Substitutions in a nanobody against a B12-binding domain-containing protein

Target, a B12-binding domain-containing protein from Actinomycetes: MTPEEILRGLYDETLVGNGPRVLELTHEALGQGMEPQTLLFDALIPSLEEVGARFERGDFFVPEMLVAGRAMAGAMEVLRPLLADTGVETVGTFLMGTVKGDVHDIGKNLVNIML

Starting nanobody, numbered sequentially along its chain: QVQLQESGGGLVQAGGSLRLSCAASGSIFSISSVGWYRQAPGKEREFVAGILVVDVTKYADSVKGRFTISRDNAKNTVYLQMNSLKPEDTAVYYCAVLRSGGGYLGLRNPDNLDYWGQGTQVTVSS

All structures and binding effects described here were computed, not measured.

The first design carried S33N in the binder's CDR1, where the serine had only grazed target D42. The variant was predicted to engage the target far more strongly than the starting nanobody did. N33 hydrogen-bonded to D42, probably because the longer amide could reach the carboxylate, and binder N73 gained a hydrogen bond to target E4. This became the working design.

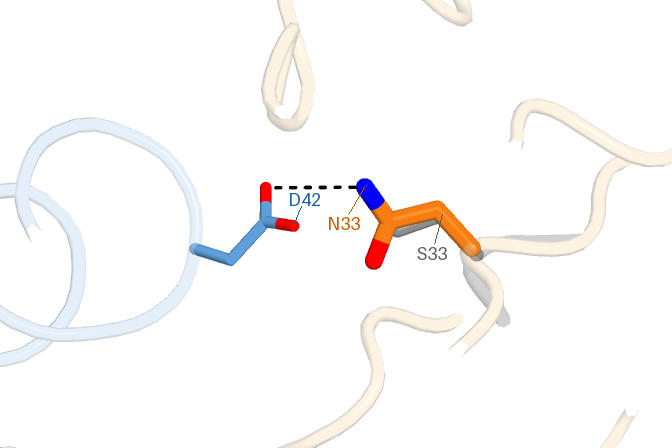
S33N beside target D42, with the old side chain gray, the new one orange and the target residue blue. Only one of the repeated predictions is pictured each time, with dashes for its possible hydrogen bonds; a bond that most other predictions lack is treated as absent in the text.

I31L+N33G changed two CDR1 residues: I31 had brushed target E4, and N33 had bonded to target D42. In the predictions, this form performed far worse than the working design. L31 packed against E4, but G33 made no lasting contact and binder N73 lost its bond. The extra packing probably could not make up for the missing hydrogen bonds.

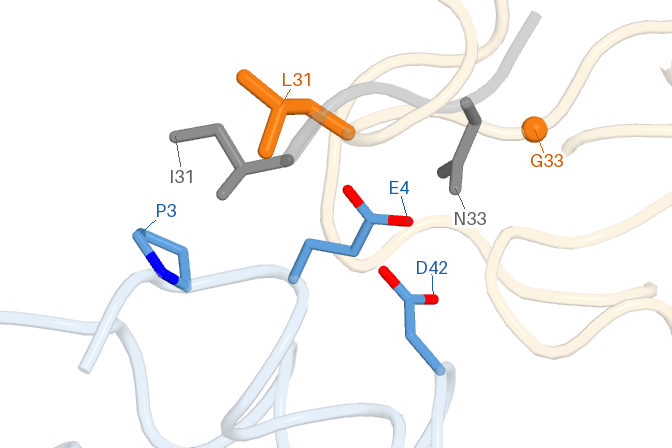
I31L+N33G with target P3, E4 and D42.

V56I lengthened a CDR2 valine that rested against target Y11. The result was predicted to bind much more loosely than the working design. I56 still lay against Y11, so the contacts did not explain the loss, though room for another carbon may have been lacking.

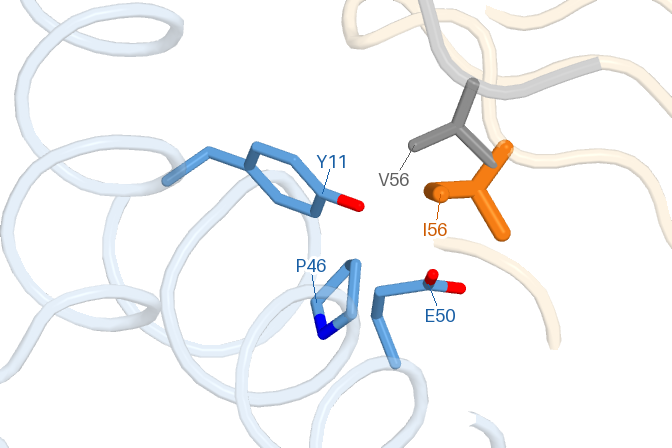
V56I with target Y11, P46 and E50.

V56K+G103K replaced the same valine and a CDR3 glycine whose backbone hydrogen-bonded to target D42. Relative to the working design, the pair seemed to strongly disfavor the modelled complex. K56 met target P46 and E49 and formed a salt bridge with E50, while K103 lay against target E35. The pose shifted, and the bonds from binder positions 103 and 73 disappeared, which may have outweighed the new charge pair.

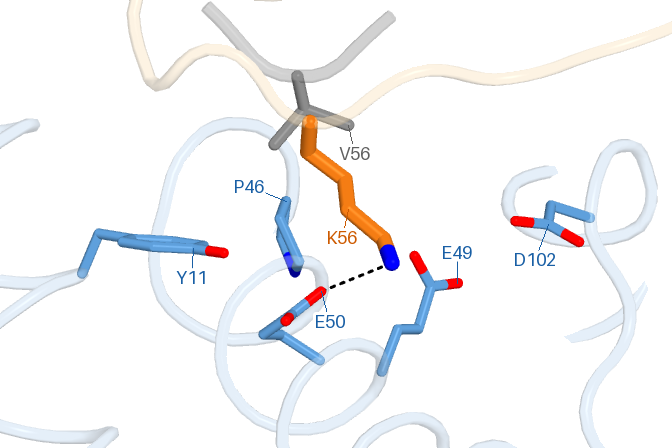
V56K with target Y11, P46, E49 and E50.

In S30N+L52G, the CDR1 serine had skimmed target E4 and the CDR2 leucine had packed against target P46. The variant was computed to engage the target far less strongly than the working design did. N30 stayed marginal and G52 had no stable contact. Binder V53, V54 and Y104 found new packing, but V53 lost its backbone hydrogen bond to target R8. Uncovering the nonpolar proline ring was a plausible cost, although neither substitution was tried alone.

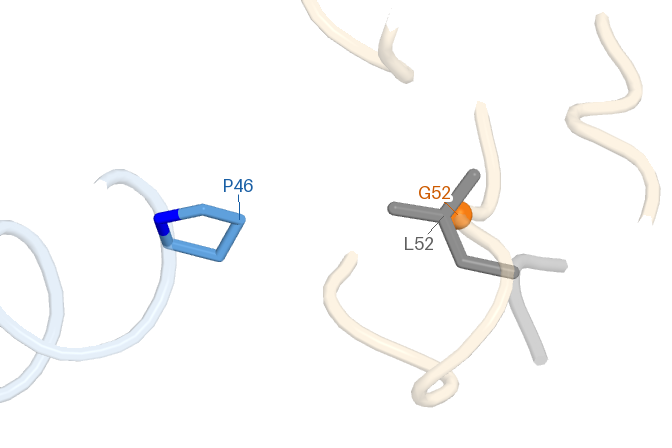
L52G with target P46.

D55E extended the CDR2 aspartate that formed a salt bridge with target R8. This form was predicted to perform about on a par with the working design and was not kept. E55 preserved the bridge, suggesting that either acid could serve. Binder framework residue R71 no longer sat near the like charge of R8, with no evident benefit.

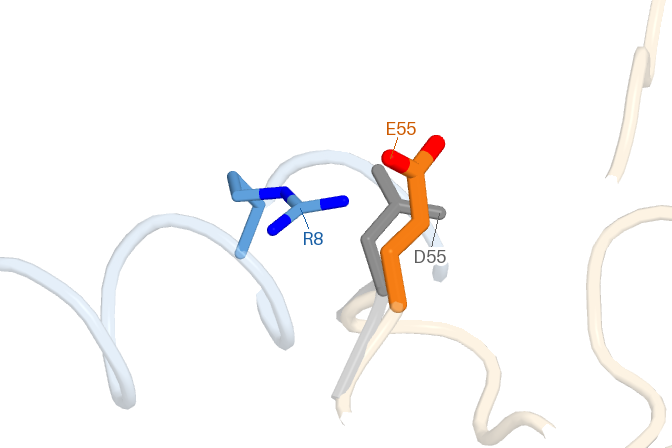
D55E with target R8.

N33S+R108I restored serine in place of the asparagine bonded to target D42, and replaced a CDR3 arginine that had no lasting target contact. Predicted binding was much looser than for the working design. S33 only grazed D42, as I108 did target F94. The pose moved, and despite new packing by binder V53, V54 and V56, L52 left target P46 and N73 left target E4. The loss fitted the earlier gain from N33, though R108I may have contributed.

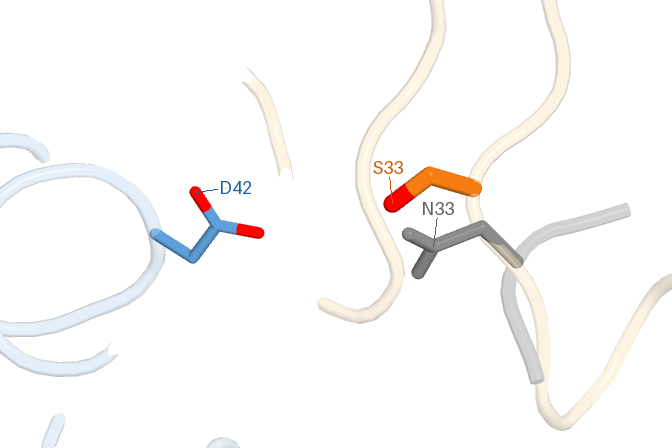
N33S with target D42.

G101E replaced a CDR3 glycine lying lightly against target Q37, T38, F41 and D42. Relative to the working design, it was predicted to disfavor complex formation sharply. E101 packed against Q37, but it probably brought negative charge too near D42, or restricted a loop that needed glycine's flexibility.

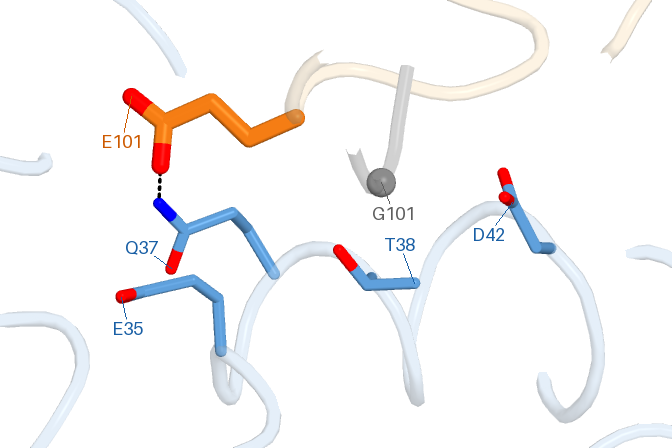
G101E with target E35, Q37, T38 and D42.

Y104F removed the hydroxyl from a CDR3 tyrosine with no stable target contact. The variant was predicted to engage the target more strongly than the working design did. F104 made no stable contact either, and binder N73 lost its bond to target E4, so the contacts left the gain unexplained. The working design now carried S33N+Y104F.

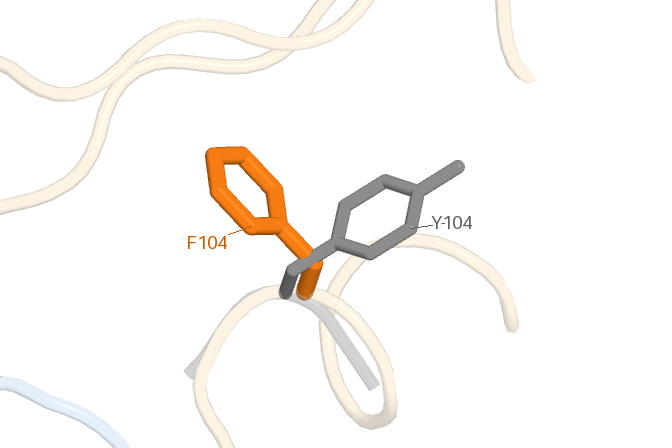
Y104F, with the old binder laid onto the new pose and no target residue close enough to draw.

S30N+G101P altered two lightly engaged binder residues, S30 near target E4 and G101 near target Q37, T38 and D42. As modelled, this form performed far worse than the working design. N30 remained peripheral, P101 packed against Q37 and T38, and binder L105 reached target T98. Binder R71 was no longer near target R8, but V53 lost its backbone bond to that arginine. Proline may have stiffened CDR3 unfavorably, although both designs containing S30N lost this bond.

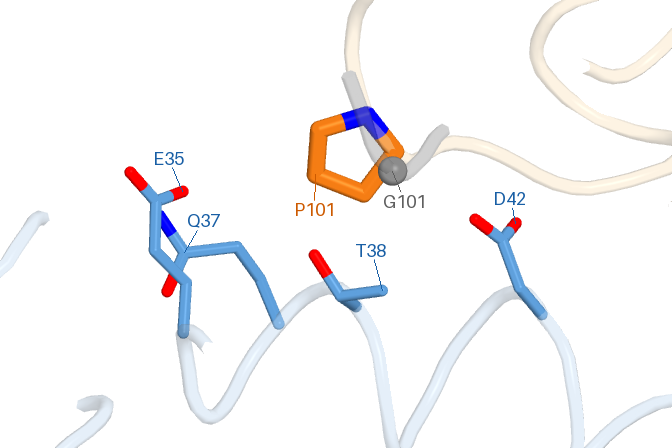
G101P with target E35, Q37, T38 and D42.

N33F+G101L put hydrophobic side chains in place of that glycine and the asparagine bonded to target D42. The design was expected to bind much more loosely than the working design. Its pose was too uncertain to assign contacts. Phenylalanine could not have supplied the amide's hydrogen bond, and either substitution may have crowded the site.

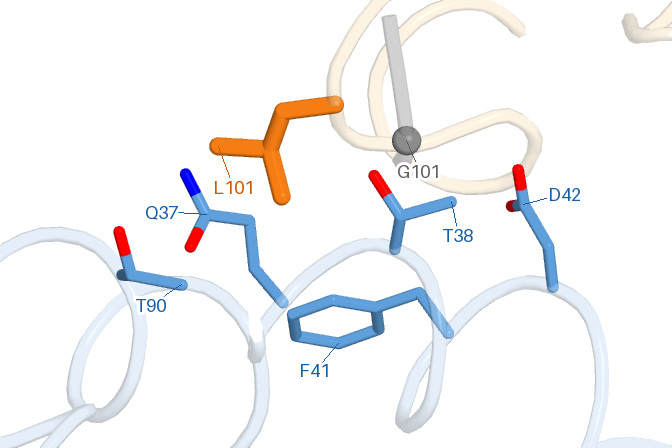
G101L laid onto the earlier design's pose, with target Q37, T38, F41 and D42.

In S30I+G102N, the serine had brushed target E4 and the CDR3 glycine had brushed target F41 and D42. Relative to the working design, the pair seemed to leave predicted complex formation essentially unaffected, and it was not kept. I30 packed against E4, while N102 only skimmed target Q37, F41 and D42. Both positions probably lay at the more tolerant edge of the interface.

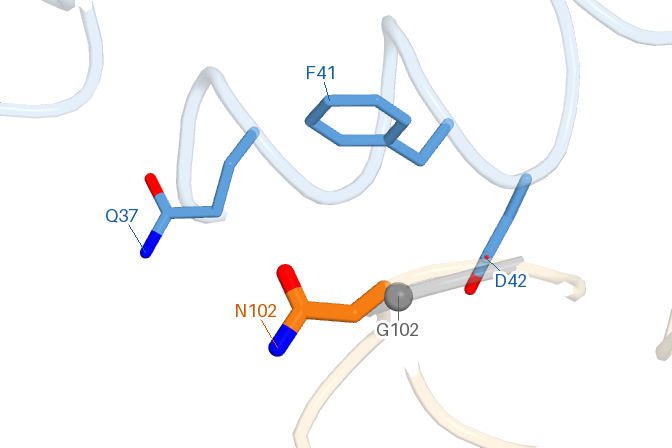
G102N with target Q37, F41 and D42.

V56S+L105P replaced two packing residues, CDR2 V56 on target Y11 and CDR3 L105 on target F94. The variant was computed to engage the target more strongly than the working design did. S56 only grazed target P46 and P105 only grazed target F41, so added contact was not the explanation. A smaller residue at 56 may have eased crowding, or proline may have steadied CDR3, but their effects were not separated. Both joined the working design.

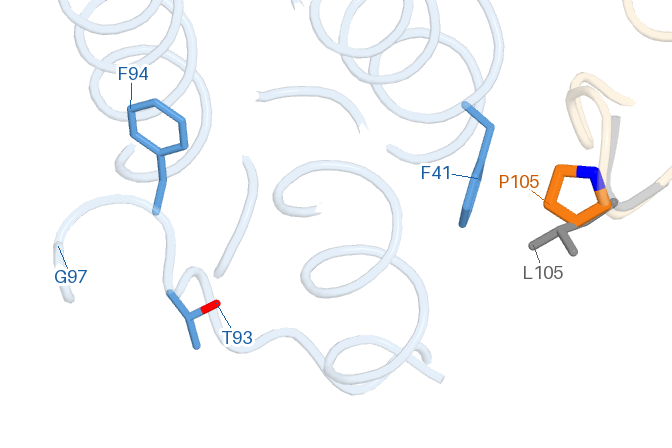
L105P with target F41, T93, F94 and G97.

V54Q put an amide on the CDR2 position that nestled against target L7, R8 and Y11. This form was predicted to perform far worse than the working design. Q54 kept those contacts and hydrogen-bonded to the backbone of target D42, and binder N73 regained its bond to target E4. However, binder V53 lost its backbone bond to R8. The longer, polar side chain probably fitted this largely nonpolar patch poorly.

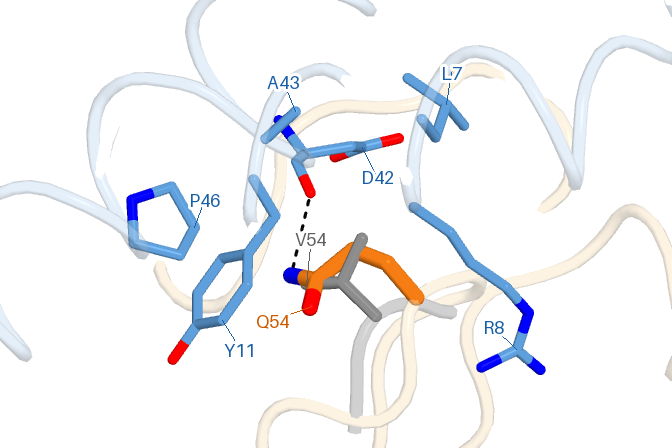
V54Q with target L7, R8, Y11 and D42.

F104R placed a positive charge where the binder's phenylalanine now lightly touched target E49. Computed binding was much looser than for the working design. R104 formed a salt bridge with E49, but binder K58 lost its own. The arginine apparently just displaced an existing partner, and new contacts from binder V54 and D55 to target R8 did not compensate.

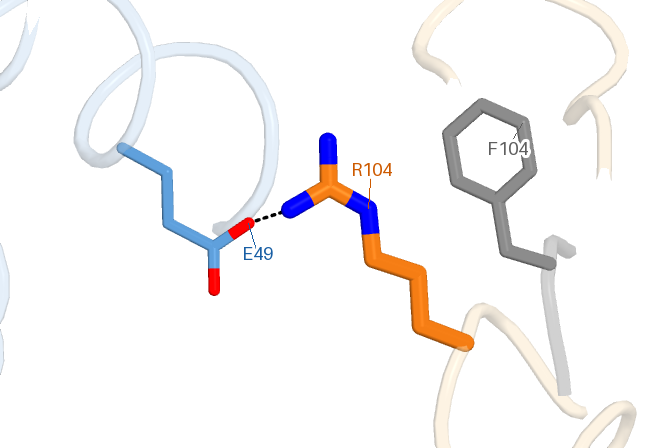
F104R with target E49.

L52F enlarged the CDR2 leucine resting on target P46. Relative to the working design, it seemed to strongly disfavor the modelled complex. F52 still packed against P46, so the contacts gave no clear cause. Together with the design containing L52G, this suggested a site suited to leucine's size and shape.

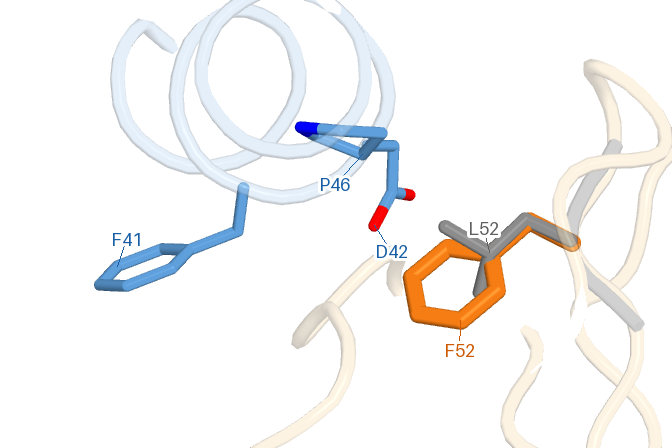
L52F with target F41, D42 and P46.

G103Y added an aromatic ring to the CDR3 residue whose backbone bonded to target D42. The variant was predicted to engage the target far less strongly than the working design did. No reliable pose emerged. As with the design containing G103K, a large side chain may have kept the backbone from approaching D42.

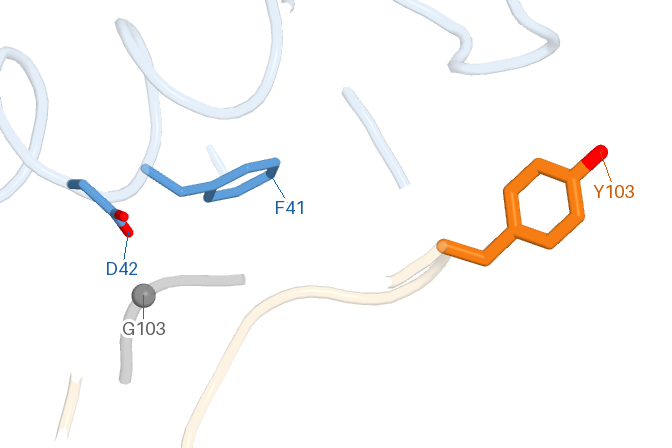
G103Y laid onto the earlier design's pose, with target F41 and D42.

In V53D+G101Y, the CDR2 valine had packed against target E4 and L7 and bonded through its backbone to R8, while the glycine had skimmed target T38 and D42. In the predictions, this form performed far worse than the working design. It could not be placed on the target with confidence. Repulsion between the aspartate and E4, or crowding by the tyrosine, could have been responsible.

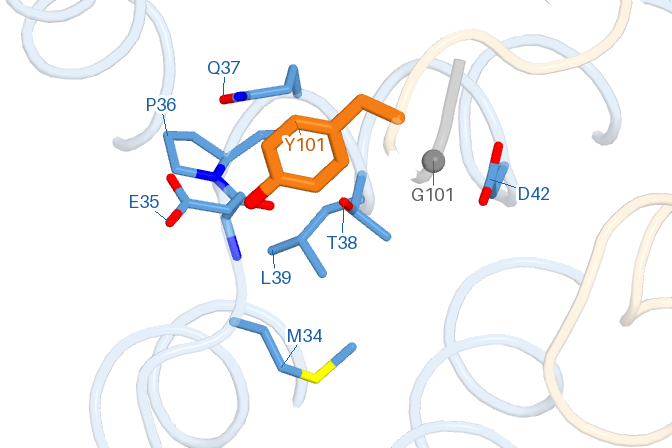
G101Y laid onto the earlier design's pose, with target E35, Q37, T38 and D42.

The best design overall was S33N+V56S+Y104F+L105P, which had a confidently modelled interface and was predicted to bind far better than the start.

Its sequence: QVQLQESGGGLVQAGGSLRLSCAASGSIFSISNVGWYRQAPGKEREFVAGILVVDSTKYADSVKGRFTISRDNAKNTVYLQMNSLKPEDTAVYYCAVLRSGGGFPGLRNPDNLDYWGQGTQVTVSS

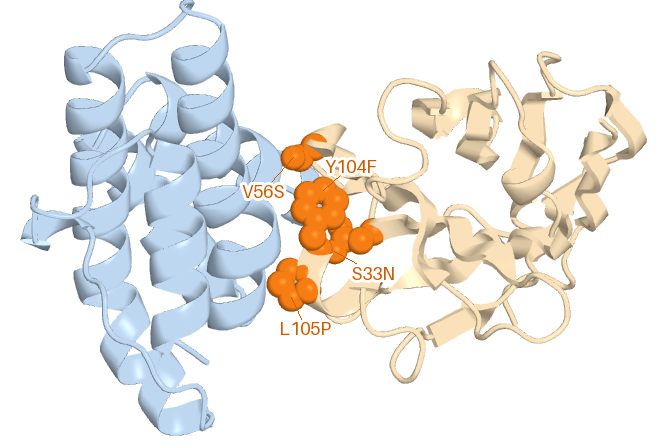
The whole final complex, with the target pale blue, the binder pale orange and side chains that differ from the start as orange spheres.

The predictions favored a binder that gripped the target's helices with medium-sized aliphatic side chains in CDR2: L52 on target P46, V53 on target E4 and L7, and V54 on target L7, R8 and Y11. Target R8 also took a backbone bond from V53 and a salt bridge from either acid at binder position 55, while binder K58 paired with target E49. Target D42 was best served by an asparagine at binder position 33 and a glycine backbone at 103. Phenylalanine at 104 was favored, as was serine at 56 together with proline at 105, despite little direct contact.

The predictions went against replacing binder glycines 101 and 103, adding bulk at 52 or 56, putting glutamine at 54 and competing with K58 from position 104. Designs that gave up N33 or put an acid at 53 also fared badly, though always alongside another substitution. New hydrogen bonds and salt bridges were not favored when established ones were lost in exchange.